Mutating a nanobody against a DUF4142 domain-containing protein

A leucine stood out from one helix of the target, a greasy spot among charged neighbors such as lysine and arginine. The target was a DUF4142 domain-containing protein from Xanthomonadaceae, and the binder was a nanobody. All structures and binding outcomes here were computed, not measured.

Target sequence: MIGKVFKLALLAGAGVAAWKAATRHAPGSFYEQALRSGAAEVEASKSAQLRGASAELRRFAQEMEHDHNELNQQLSEASGLEVPQPDARQLAMLRQLDANQGAEYDRAWLRHMARSHAKAIRLYQQTVDHAGPGAQVASKALPKLREHARRVEELQRTPREVRSTEPQATI

Starting nanobody: QVQLVESGGGLVQPGGSLRLSCAASRSISSLNLVGWYRQAPGKERESVASHRYGGPPTYADSVKGRFTISRDNAKNTVYLQMNSLKPEDTAVYYCTTYSFNEPGISWGQGTQVTVSS

Here is the predicted structure of the unmutated complex.
Amino acid sequence: MIGKVFKLALLAGAGVAAWKAATRHAPGSFYEQALRSGAAEVEASKSAQLRGASAELRRFAQEMEHDHNELNQQLSEASGLEVPQPDARQLAMLRQLDANQGAEYDRAWLRHMARSHAKAIRLYQQTVDHAGPGAQVASKALPKLREHARRVEELQRTPREVRSTEPQATI
Amino acid sequence: QVQLVESGGGLVQPGGSLRLSCAASRSISSLNLVGWYRQAPGKERESVASHRYGGPPTYADSVKGRFTISRDNAKNTVYLQMNSLKPEDTAVYYCTTYSFNEPGISWGQGTQVTVSS
């Protein structure tokens, strides 16, 4: 009896230290990471709808915003978590995009989207592979995330000019 | 969705000044980005000035040093101070904003600015 009480007191002290270390360094759950990423994608896509130089990019950004809003809602409903405000790193990224104009903006936005979707696809795929919390939502979302990434890669390699006139063959 | 009403446009001579106002239907302290865009006849809409929460304002090169965006949280109003106006500043000016985690972008109806001698 006395030994148990003494050990519990020692564990309580160690538990406080371990709790602080875990909360300070622990990555978020799948849901927390996915919602943070999706919130940033929505904000970056709103930016591109306003600032994108090519009409094709602006239309794609509208689709991107819509799709990530829907995904964020599904993640939020499944987890009970709210969609977060962007953190300081994400705000810095948005300000970097804001500093560009014209074709430079379009290239910067596409670079961001390529990086962010590659990261998201890894997270979602790992969650599916390990059958972790959120695997069902992740599995359902992966095809759309891969489609977004493919479209981004296409636009990076061969940016299209805005369609200008009827007589021209293609844009 | 946030409702926006622009005012303060008008006719002004080159070299003159105008102050545009954009009244928001809710607290502007909760808005992620506020911005001013303009569209001249026959041209695409272009960014003039914007202010993302937590950072410095950004300006188009054509207005840098002449225009200033600001916020007045007490009045729920965003301003565009336009100095040293030029004929090429003639356009309809739109206020824009959006909040974090809400779909869509809010636009005002626009206010005409005409710089002519």
């Amino acid at each position: 009896m006395i030994g148990k009480v003494f050990k519990l007191a020692l564990l309580a002290g160690a538990g406080v230290a371990a709790w602080k270390a875990a909360t300070r360094h622990a990555p978020g759950s799948f849901y927390e990471q996915a919602l943070r990423s999706g919130a940033a994608e929505v904000e970056a896509s709103k930016s591109a709808q306003l600032r994108g130089a090519s009409a094709e990019l602006r239309r794609f950004a509208q689709e991107m915003e819509h799709d990530h809003n829907e995904l964020n809602q599904q993640l939020s409903e499944a987890s009970g978590l709210e969609v977060p405000q962007p953190d300081a790193r994400q705000l810095a990224m948005l300000r970097q995009l804001d500093a560009n104009q014209g074709a430079e903006y379009d290239r910067a936005w596409l670079r961001h989207m390529a990086r962010s979707h590659a990261k998201a696809i890894r997270l979602y795929q790992q969650t599916v592979d390990h059958a972790g919390p959120g695997a069902q939502v992740a599995s359902k979302a992966l095809p759309k995330l891969r489609e977004h990434a493919r479209r981004v890669e296409e636009l990076q390699r061969t940016p299209r000019e805005v369609r200008s006139t009827e007589p021209q063959a293609t844009i | 969705q946030v409702q926006l009403v622009e005012s303060g446009g008008g006719l002004v001579q080159p070299g003159g000044s105008l102050r545009l106002s954009c009244a928001a239907s809710r607290s502007i302290s909760s808005l992620n980005l506020v911005g001013w865009y303009r569209q001249a006849p026959g041209k695409e809409r272009e960014s003039v000035a914007s202010h993302r929460y937590g950072g410095p304002p950004t300006y188009a090169d054509s207005v840098k040093g002449r225009f200033t965006i600001s916020r007045d949280n007490a009045k729920n109003t965003v301003y565009l101070q336009m100095n040293s106006l030029k004929p090429e500043d003639t356009a309809v000016y739109y206020c824009t904003t959006y909040s974090f985690n809400e779909p869509g972008i809010s636009w005002g109806q626009g206010t005409q600015v005409t710089v002519s001698s």

Residues are numbered sequentially along each chain, not by an antibody scheme. The leucine was target Leu50, initially surrounded by binder Tyr37, Tyr98, Ile105 and Trp107. The binder's CDR3 loop ran past target Glu43 and Lys46, while CDR2 reached target Arg51 and Asp98. Each candidate was made from the running best, initially this starting design, and compared with it.

The first candidate had valine in place of Leu33, leucine in place of Tyr98 and glycine in place of Asn101. It was predicted to perform better against the target and became the running best. Binder Leu98 kept the tyrosine's contacts with target Lys46 and Leu50 and added target Ser47. Gly101 gave up the asparagine's hydrogen bonds, and position 33 had no steady contact before or after. Smaller side chains may have allowed the accompanying shift in pose, but no single mutation could be credited.

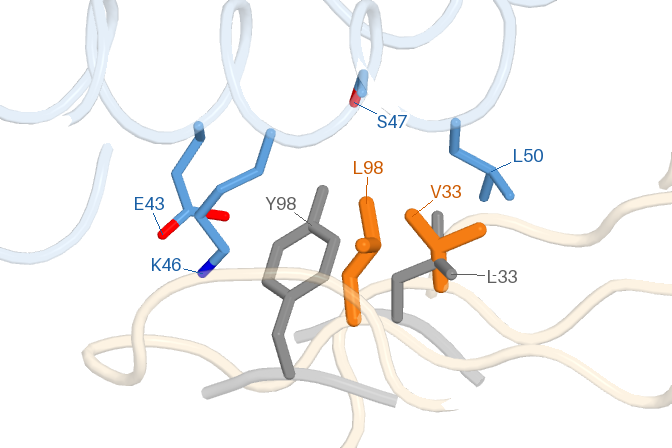
Binder Leu98 and Val33 near target Glu43, Lys46, Ser47 and Leu50, with old side chains gray, new ones orange and target residues blue. Dashes in these pictures mark polar contacts in a single prediction; the text follows the consensus of the predictions, so the two can differ.

Glutamate in place of Gly54, asparagine in place of Gly101 and phenylalanine in place of Gly104 greatly weakened predicted affinity. The model could not place this binder reliably. Gly104 had hydrogen-bonded to target Glu65 through its backbone, and replacing three glycines may have crowded the loops or restricted their turns.

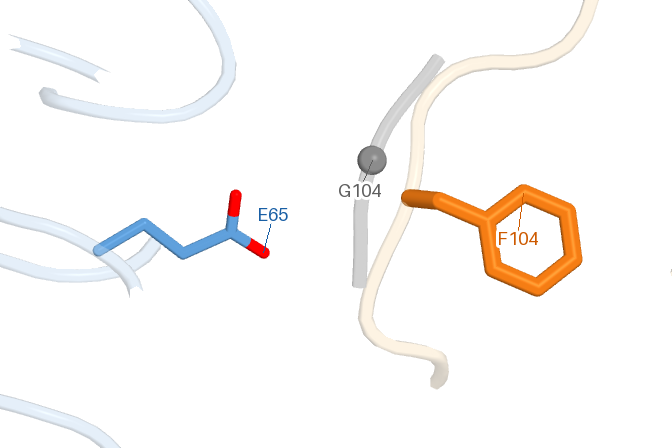
Phenylalanine in place of Gly104, laid onto the earlier pose beside target Glu65.

The binder was next changed by valine in place of Glu102 alone. Predicted binding was enhanced, and the mutation was kept. Both residues made a backbone hydrogen bond to target Lys46. The pose shifted, bringing binder Ser47 against target Ile171 while some polar contacts elsewhere disappeared. Valine may have favored a useful loop shape, though the contacts did not explain the gain.

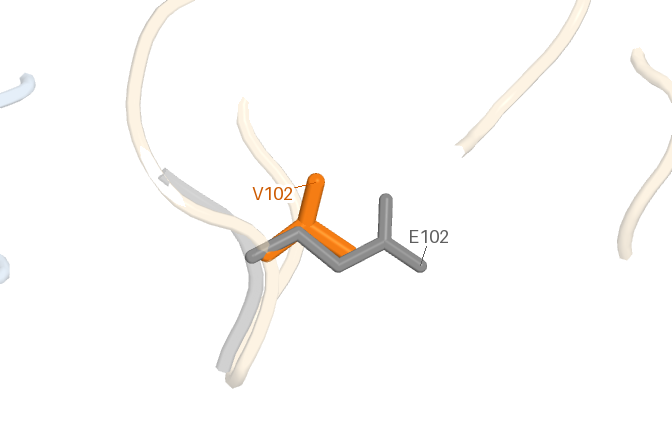
Valine in place of binder Glu102.

With aspartate in place of Ser99, histidine in place of Gly101 and valine in place of Ile105, binding was expected to fall sharply. No dependable pose emerged. Binder Ser99 had bonded to target Lys46 through its backbone, and Ile105 had rested against target Gln49 and Leu50. Shortening that hydrophobic side chain was one possible cause among three.

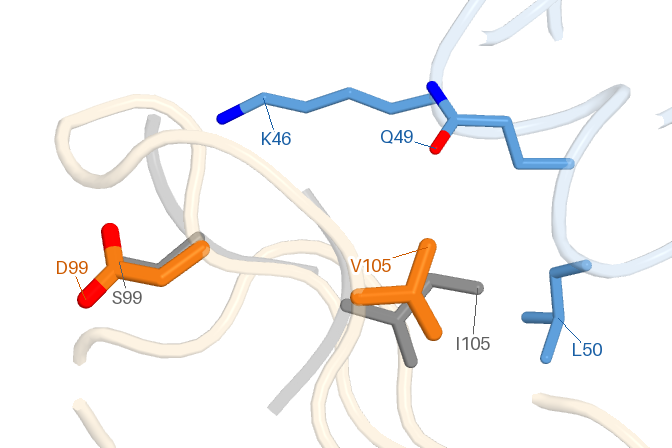
Binder Val105 and Asp99 with target Lys46, Gln49 and Leu50.

Another candidate carried glutamate in place of both Gly101 and Val102, and alanine in place of Ile105. It was predicted to bind far more weakly, and its position on the target was uncertain. Besides undoing the valine mutation, it put an acid near target Glu43 and removed most of a side chain covering target Leu50, either of which could have hurt.

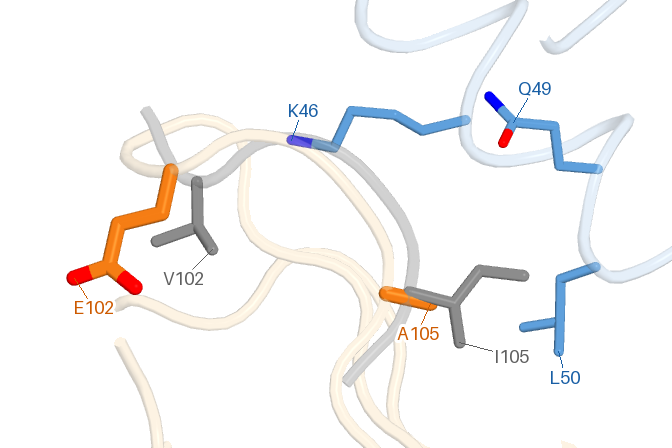
Binder Ala105 and Glu102, laid onto the earlier pose by target Lys46, Gln49 and Leu50.

The variant with glycine in place of Ser99 performed far worse in the prediction. The backbone bond to target Lys46 survived, and only the contact between binder Ser47 and target Ile171 was lost. That hardly explained so large a drop. Glycine may have made the loop too flexible to hold its binding shape.

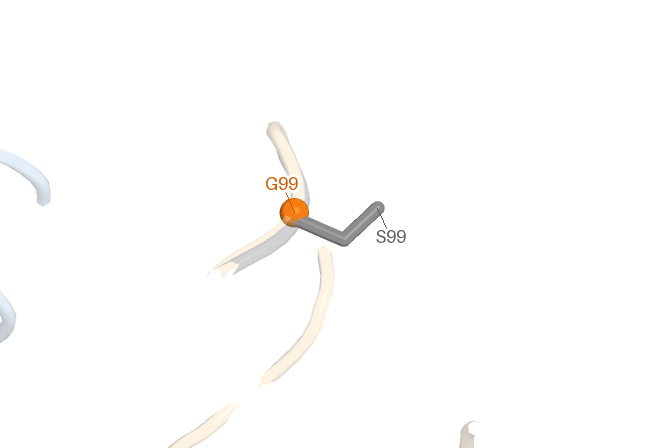
Glycine in place of binder Ser99.

Methionine in place of Tyr53, proline in place of Gly55 and arginine in place of Gly104 severely reduced predicted affinity. The complex could not be modelled with confidence. Binder Tyr53 and Gly104 had made backbone bonds to target Arg95 and Glu65, respectively. Arginine might seem a natural partner for that glutamate, but this combination showed no benefit.

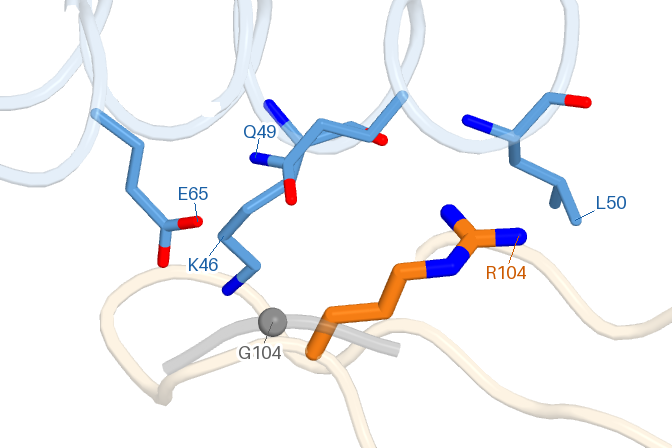
Binder Arg104, laid onto the earlier pose near target Lys46, Gln49, Leu50 and Glu65.

The binder then received threonine in place of Tyr53, tryptophan in place of Gly55 and asparagine in place of Leu98. Predicted binding was heavily impaired, with no trustworthy pose. Polar asparagine was probably a poor substitute against target Leu50, although the CDR2 mutations beside target Arg95 could also have been responsible.

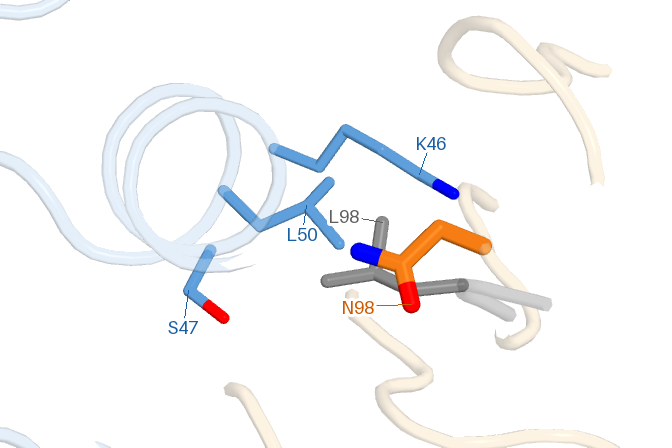
Asparagine in place of binder Leu98, with target Lys46, Ser47 and Leu50.

Given serine in place of Pro56, asparagine in place of Thr58 and tyrosine in place of Phe100, binding was expected to increase, and all three were carried forward. Binder Tyr100 lay against target Glu43, Ser47, Leu91 and Leu94 and hydrogen-bonded to target Asp98, which phenylalanine's ring could not do. Where threonine had only brushed the target, Asn58 bonded to the backbone of target Arg51 and Gly102. Ser56 made only light contact. The pose shifted, settling binder Val33 against target Leu50 and Arg51. The new hydrogen bonds plausibly contributed, though none was tested alone.

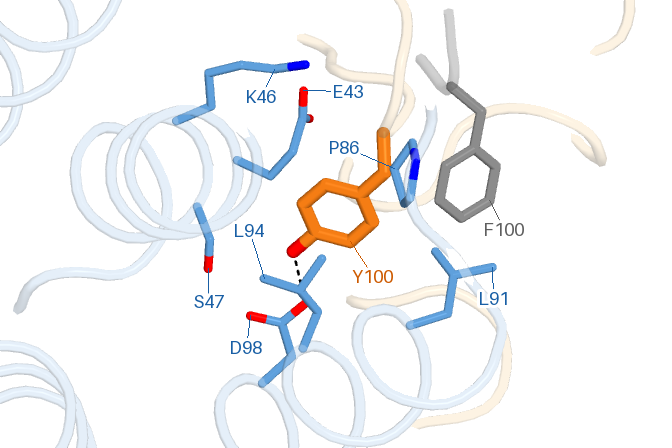
Tyrosine in place of Phe100 among target Glu43, Lys46, Ser47, Pro86, Leu91, Leu94 and Asp98, with the old binder laid onto the new pose.

A candidate with alanine in place of Arg52, threonine in place of Pro57 and isoleucine in place of Ser99 was predicted to bind far more strongly and became the running best. Arg52 had lain against target Asp98, whereas alanine touched both Asp98 and Arg51. Thr57 still only grazed target Gln101, and Ile99 kept the backbone bond to target Lys46. The clearest change was at unmutated binder Ser56, which gained hydrogen bonds to target Arg51 and the backbone of target Asp98. Removing a long side chain and a proline may together have let CDR2 settle closer.

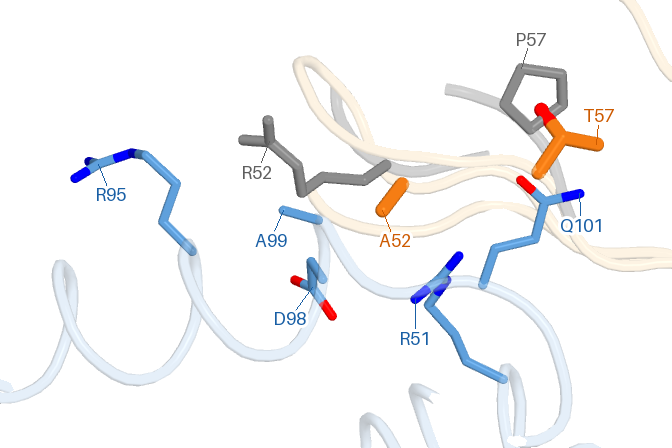
Binder Ala52 and Thr57 near target Arg51, Arg95, Asp98, Ala99 and Gln101.

The variant with asparagine in place of Gly55, tryptophan in place of Tyr100 and leucine in place of Ile105 was modelled as performing far worse. Trp100 touched target Pro86, Leu91 and Leu94 but lacked tyrosine's bond to target Asp98. Leu105 lost target Gln49 and Leu50, and Asn55 had no steady contact. Binder Leu98 also left target Leu50, so poorer burial of that leucine may have contributed.

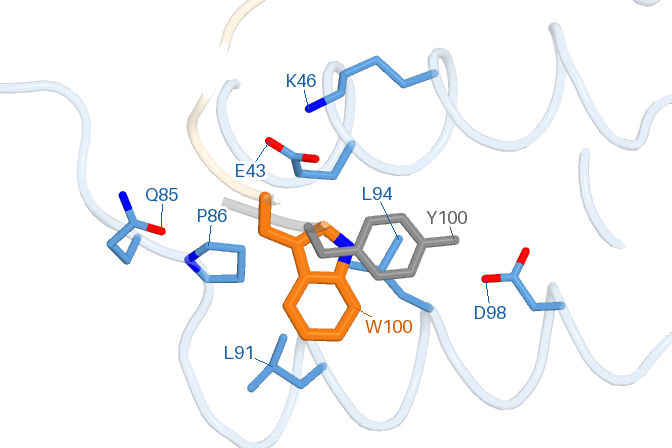
Binder Trp100 among target Glu43, Lys46, Gln85, Pro86, Leu91, Leu94 and Asp98.

Threonine in place of both Gly55 and Ser56, with arginine in place of Tyr100, weakened predicted affinity drastically. No reliable arrangement was found. Branched threonines may have distorted the turn holding target Arg51 and Asp98, while arginine may have suited target Leu94 less well than an aromatic ring.

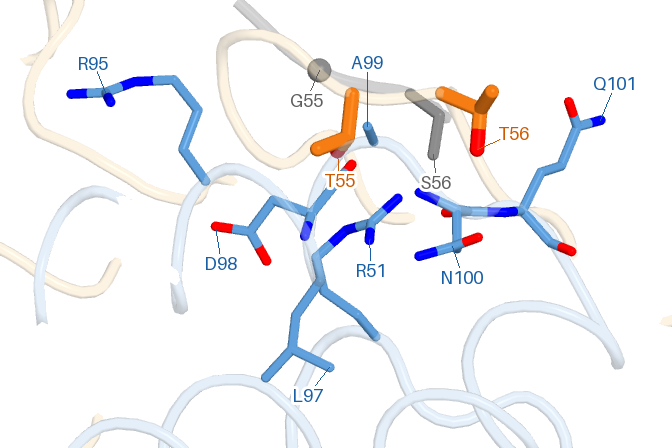
Binder Thr56 and Thr55, laid onto the earlier pose near target Arg51, Asp98, Asn100 and Gln101.

The binder was changed by arginine in place of Ala52, proline in place of Ser56 and serine in place of Asn58. A large impairment of binding was predicted. Arg52 formed a salt bridge with target Asp98, but the pose shifted, Pro56 made none of serine's hydrogen bonds, and Ser58 lost asparagine's bonds to target Arg51 and Gly102. The salt bridge apparently could not make up for those losses.

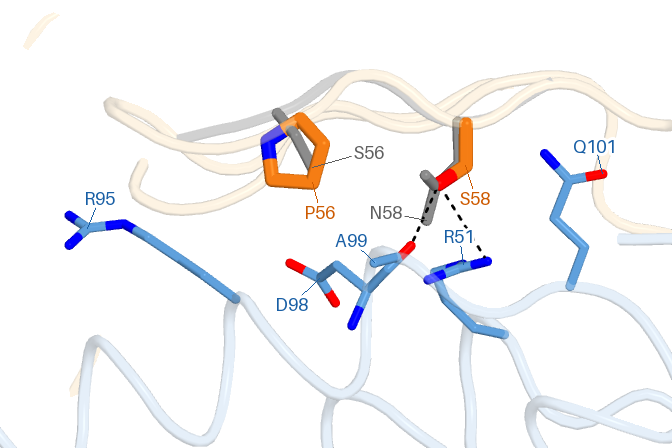
Binder Pro56 and Ser58 near target Arg51, Arg95, Asp98, Ala99 and Gln101, with the old binder laid onto the new pose.

With only arginine in place of Ser56, binding was expected to stay about level, and serine was retained. Arginine lost several of serine's hydrogen bonds and gained one to target Gln101. It preserved the bonds from its own backbone to target Arg51 and Asp98, suggesting that the backbone mattered more here than the side chain.

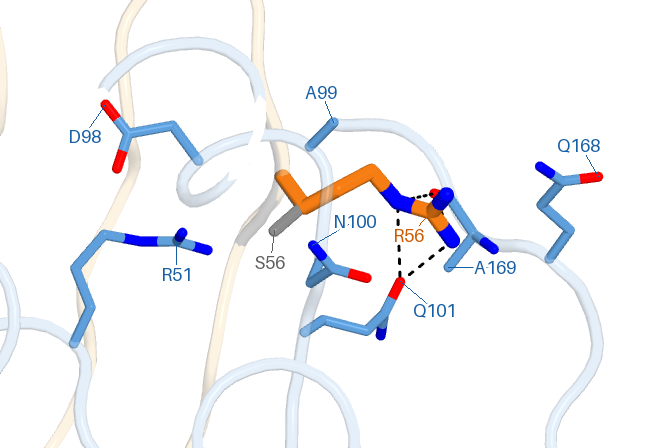
Binder Arg56 near target Arg51, Asp98, Ala99, Asn100 and Gln101.

A candidate with valine in place of Ile99 was predicted to bind about as strongly as the running best, which kept its isoleucine. Both made the backbone bond to target Lys46. These similarly branched side chains probably supported the same loop shape.

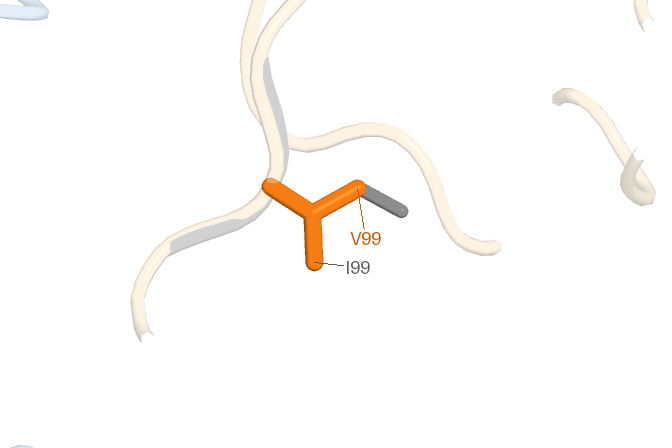
Valine in place of binder Ile99.

The variant with leucine in place of Val33, proline in place of Ser56 and tyrosine in place of Leu98 was predicted to perform far worse. Leu33 kept valine's contacts, and Tyr98 even added a bond to target Asp98. However, the pose shifted and Pro56 touched only target Ala99. Proline has no backbone hydrogen to donate, making it a likely, though unisolated, cause.

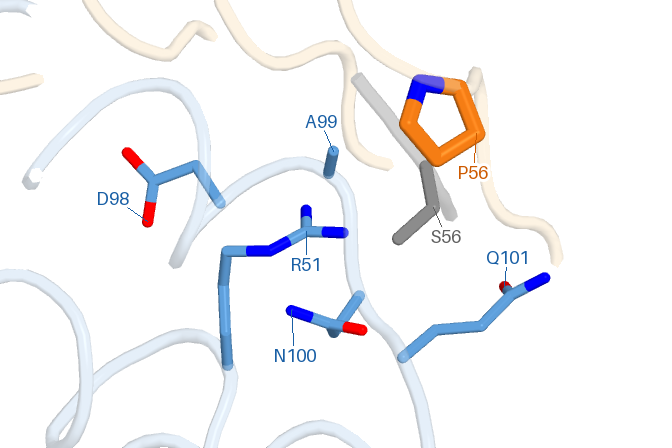
Binder Pro56 near target Arg51, Asp98, Ala99, Asn100 and Gln101.

Leucine in place of Ala52, serine in place of Asn58 and tyrosine in place of Gly101 greatly lowered predicted affinity. Leu52 lost target Arg51, Ser58 lost asparagine's hydrogen bonds, and Tyr101 traded glycine's backbone bonds to target Glu43 and Gln85 for contact with target Val83. Binder Ser56 also lost bonds to target Arg51 and Asp98, suggesting that its hold depended on its neighbors.

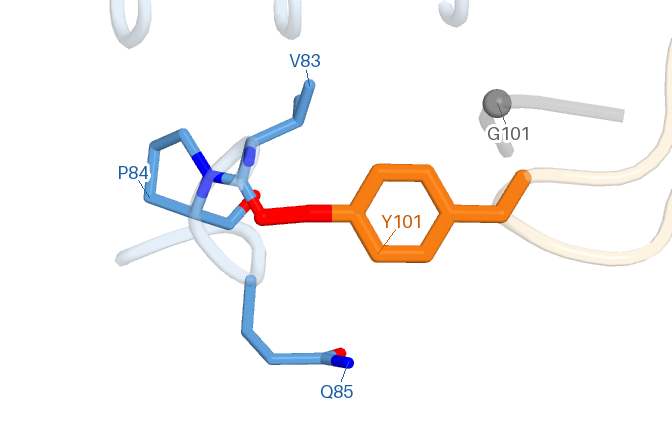
Binder Tyr101 near target Val83, Pro84 and Gln85, with the old binder laid onto the new pose.

The best design overall was the tenth candidate, with a confidently modelled interface and far stronger predicted binding than the start. Its mutations were Val33, Ala52, Ser56, Thr57, Asn58, Leu98, Ile99, Tyr100, Gly101 and Val102.

Final nanobody: QVQLVESGGGLVQPGGSLRLSCAASRSISSLNVVGWYRQAPGKERESVASHAYGGSTNYADSVKGRFTISRDNAKNTVYLQMNSLKPEDTAVYYCTTLIYGVPGISWGQGTQVTVSS

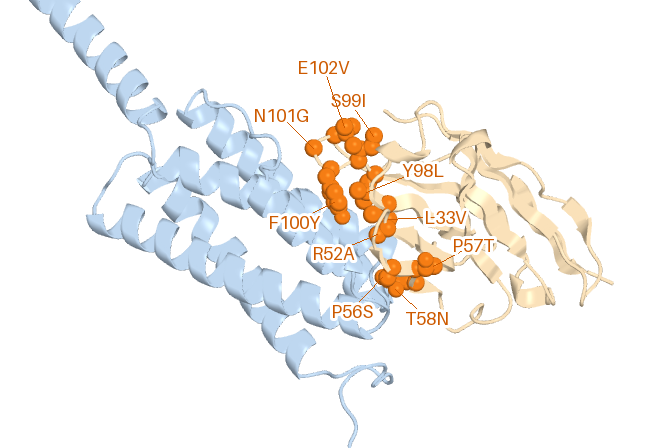
The final complex, with the target pale blue, the binder pale orange and side chains differing from the start as orange spheres.

The predictions favored covering target Leu50 with aliphatic side chains at binder positions 33, 98 and 105. They favored tyrosine at binder position 100, with its ring against target Leu94 and its hydroxyl reaching target Asp98. Around it, the CDR3 backbone bonded to target Lys46, Glu43 and Gln85, with isoleucine or valine at 99, glycine at 101 and valine at 102. In CDR2, they favored a small residue at 52, asparagine at 58, and a residue at 56, such as serine or arginine, whose backbone could bond to target Arg51 and Asp98.

The clearest thing to avoid was glycine at binder position 99. Proline at 56, renewed bulk at 52, changes at 105 and replacement of the loop glycines were also disfavored in the predictions, although that evidence came only from combined mutations.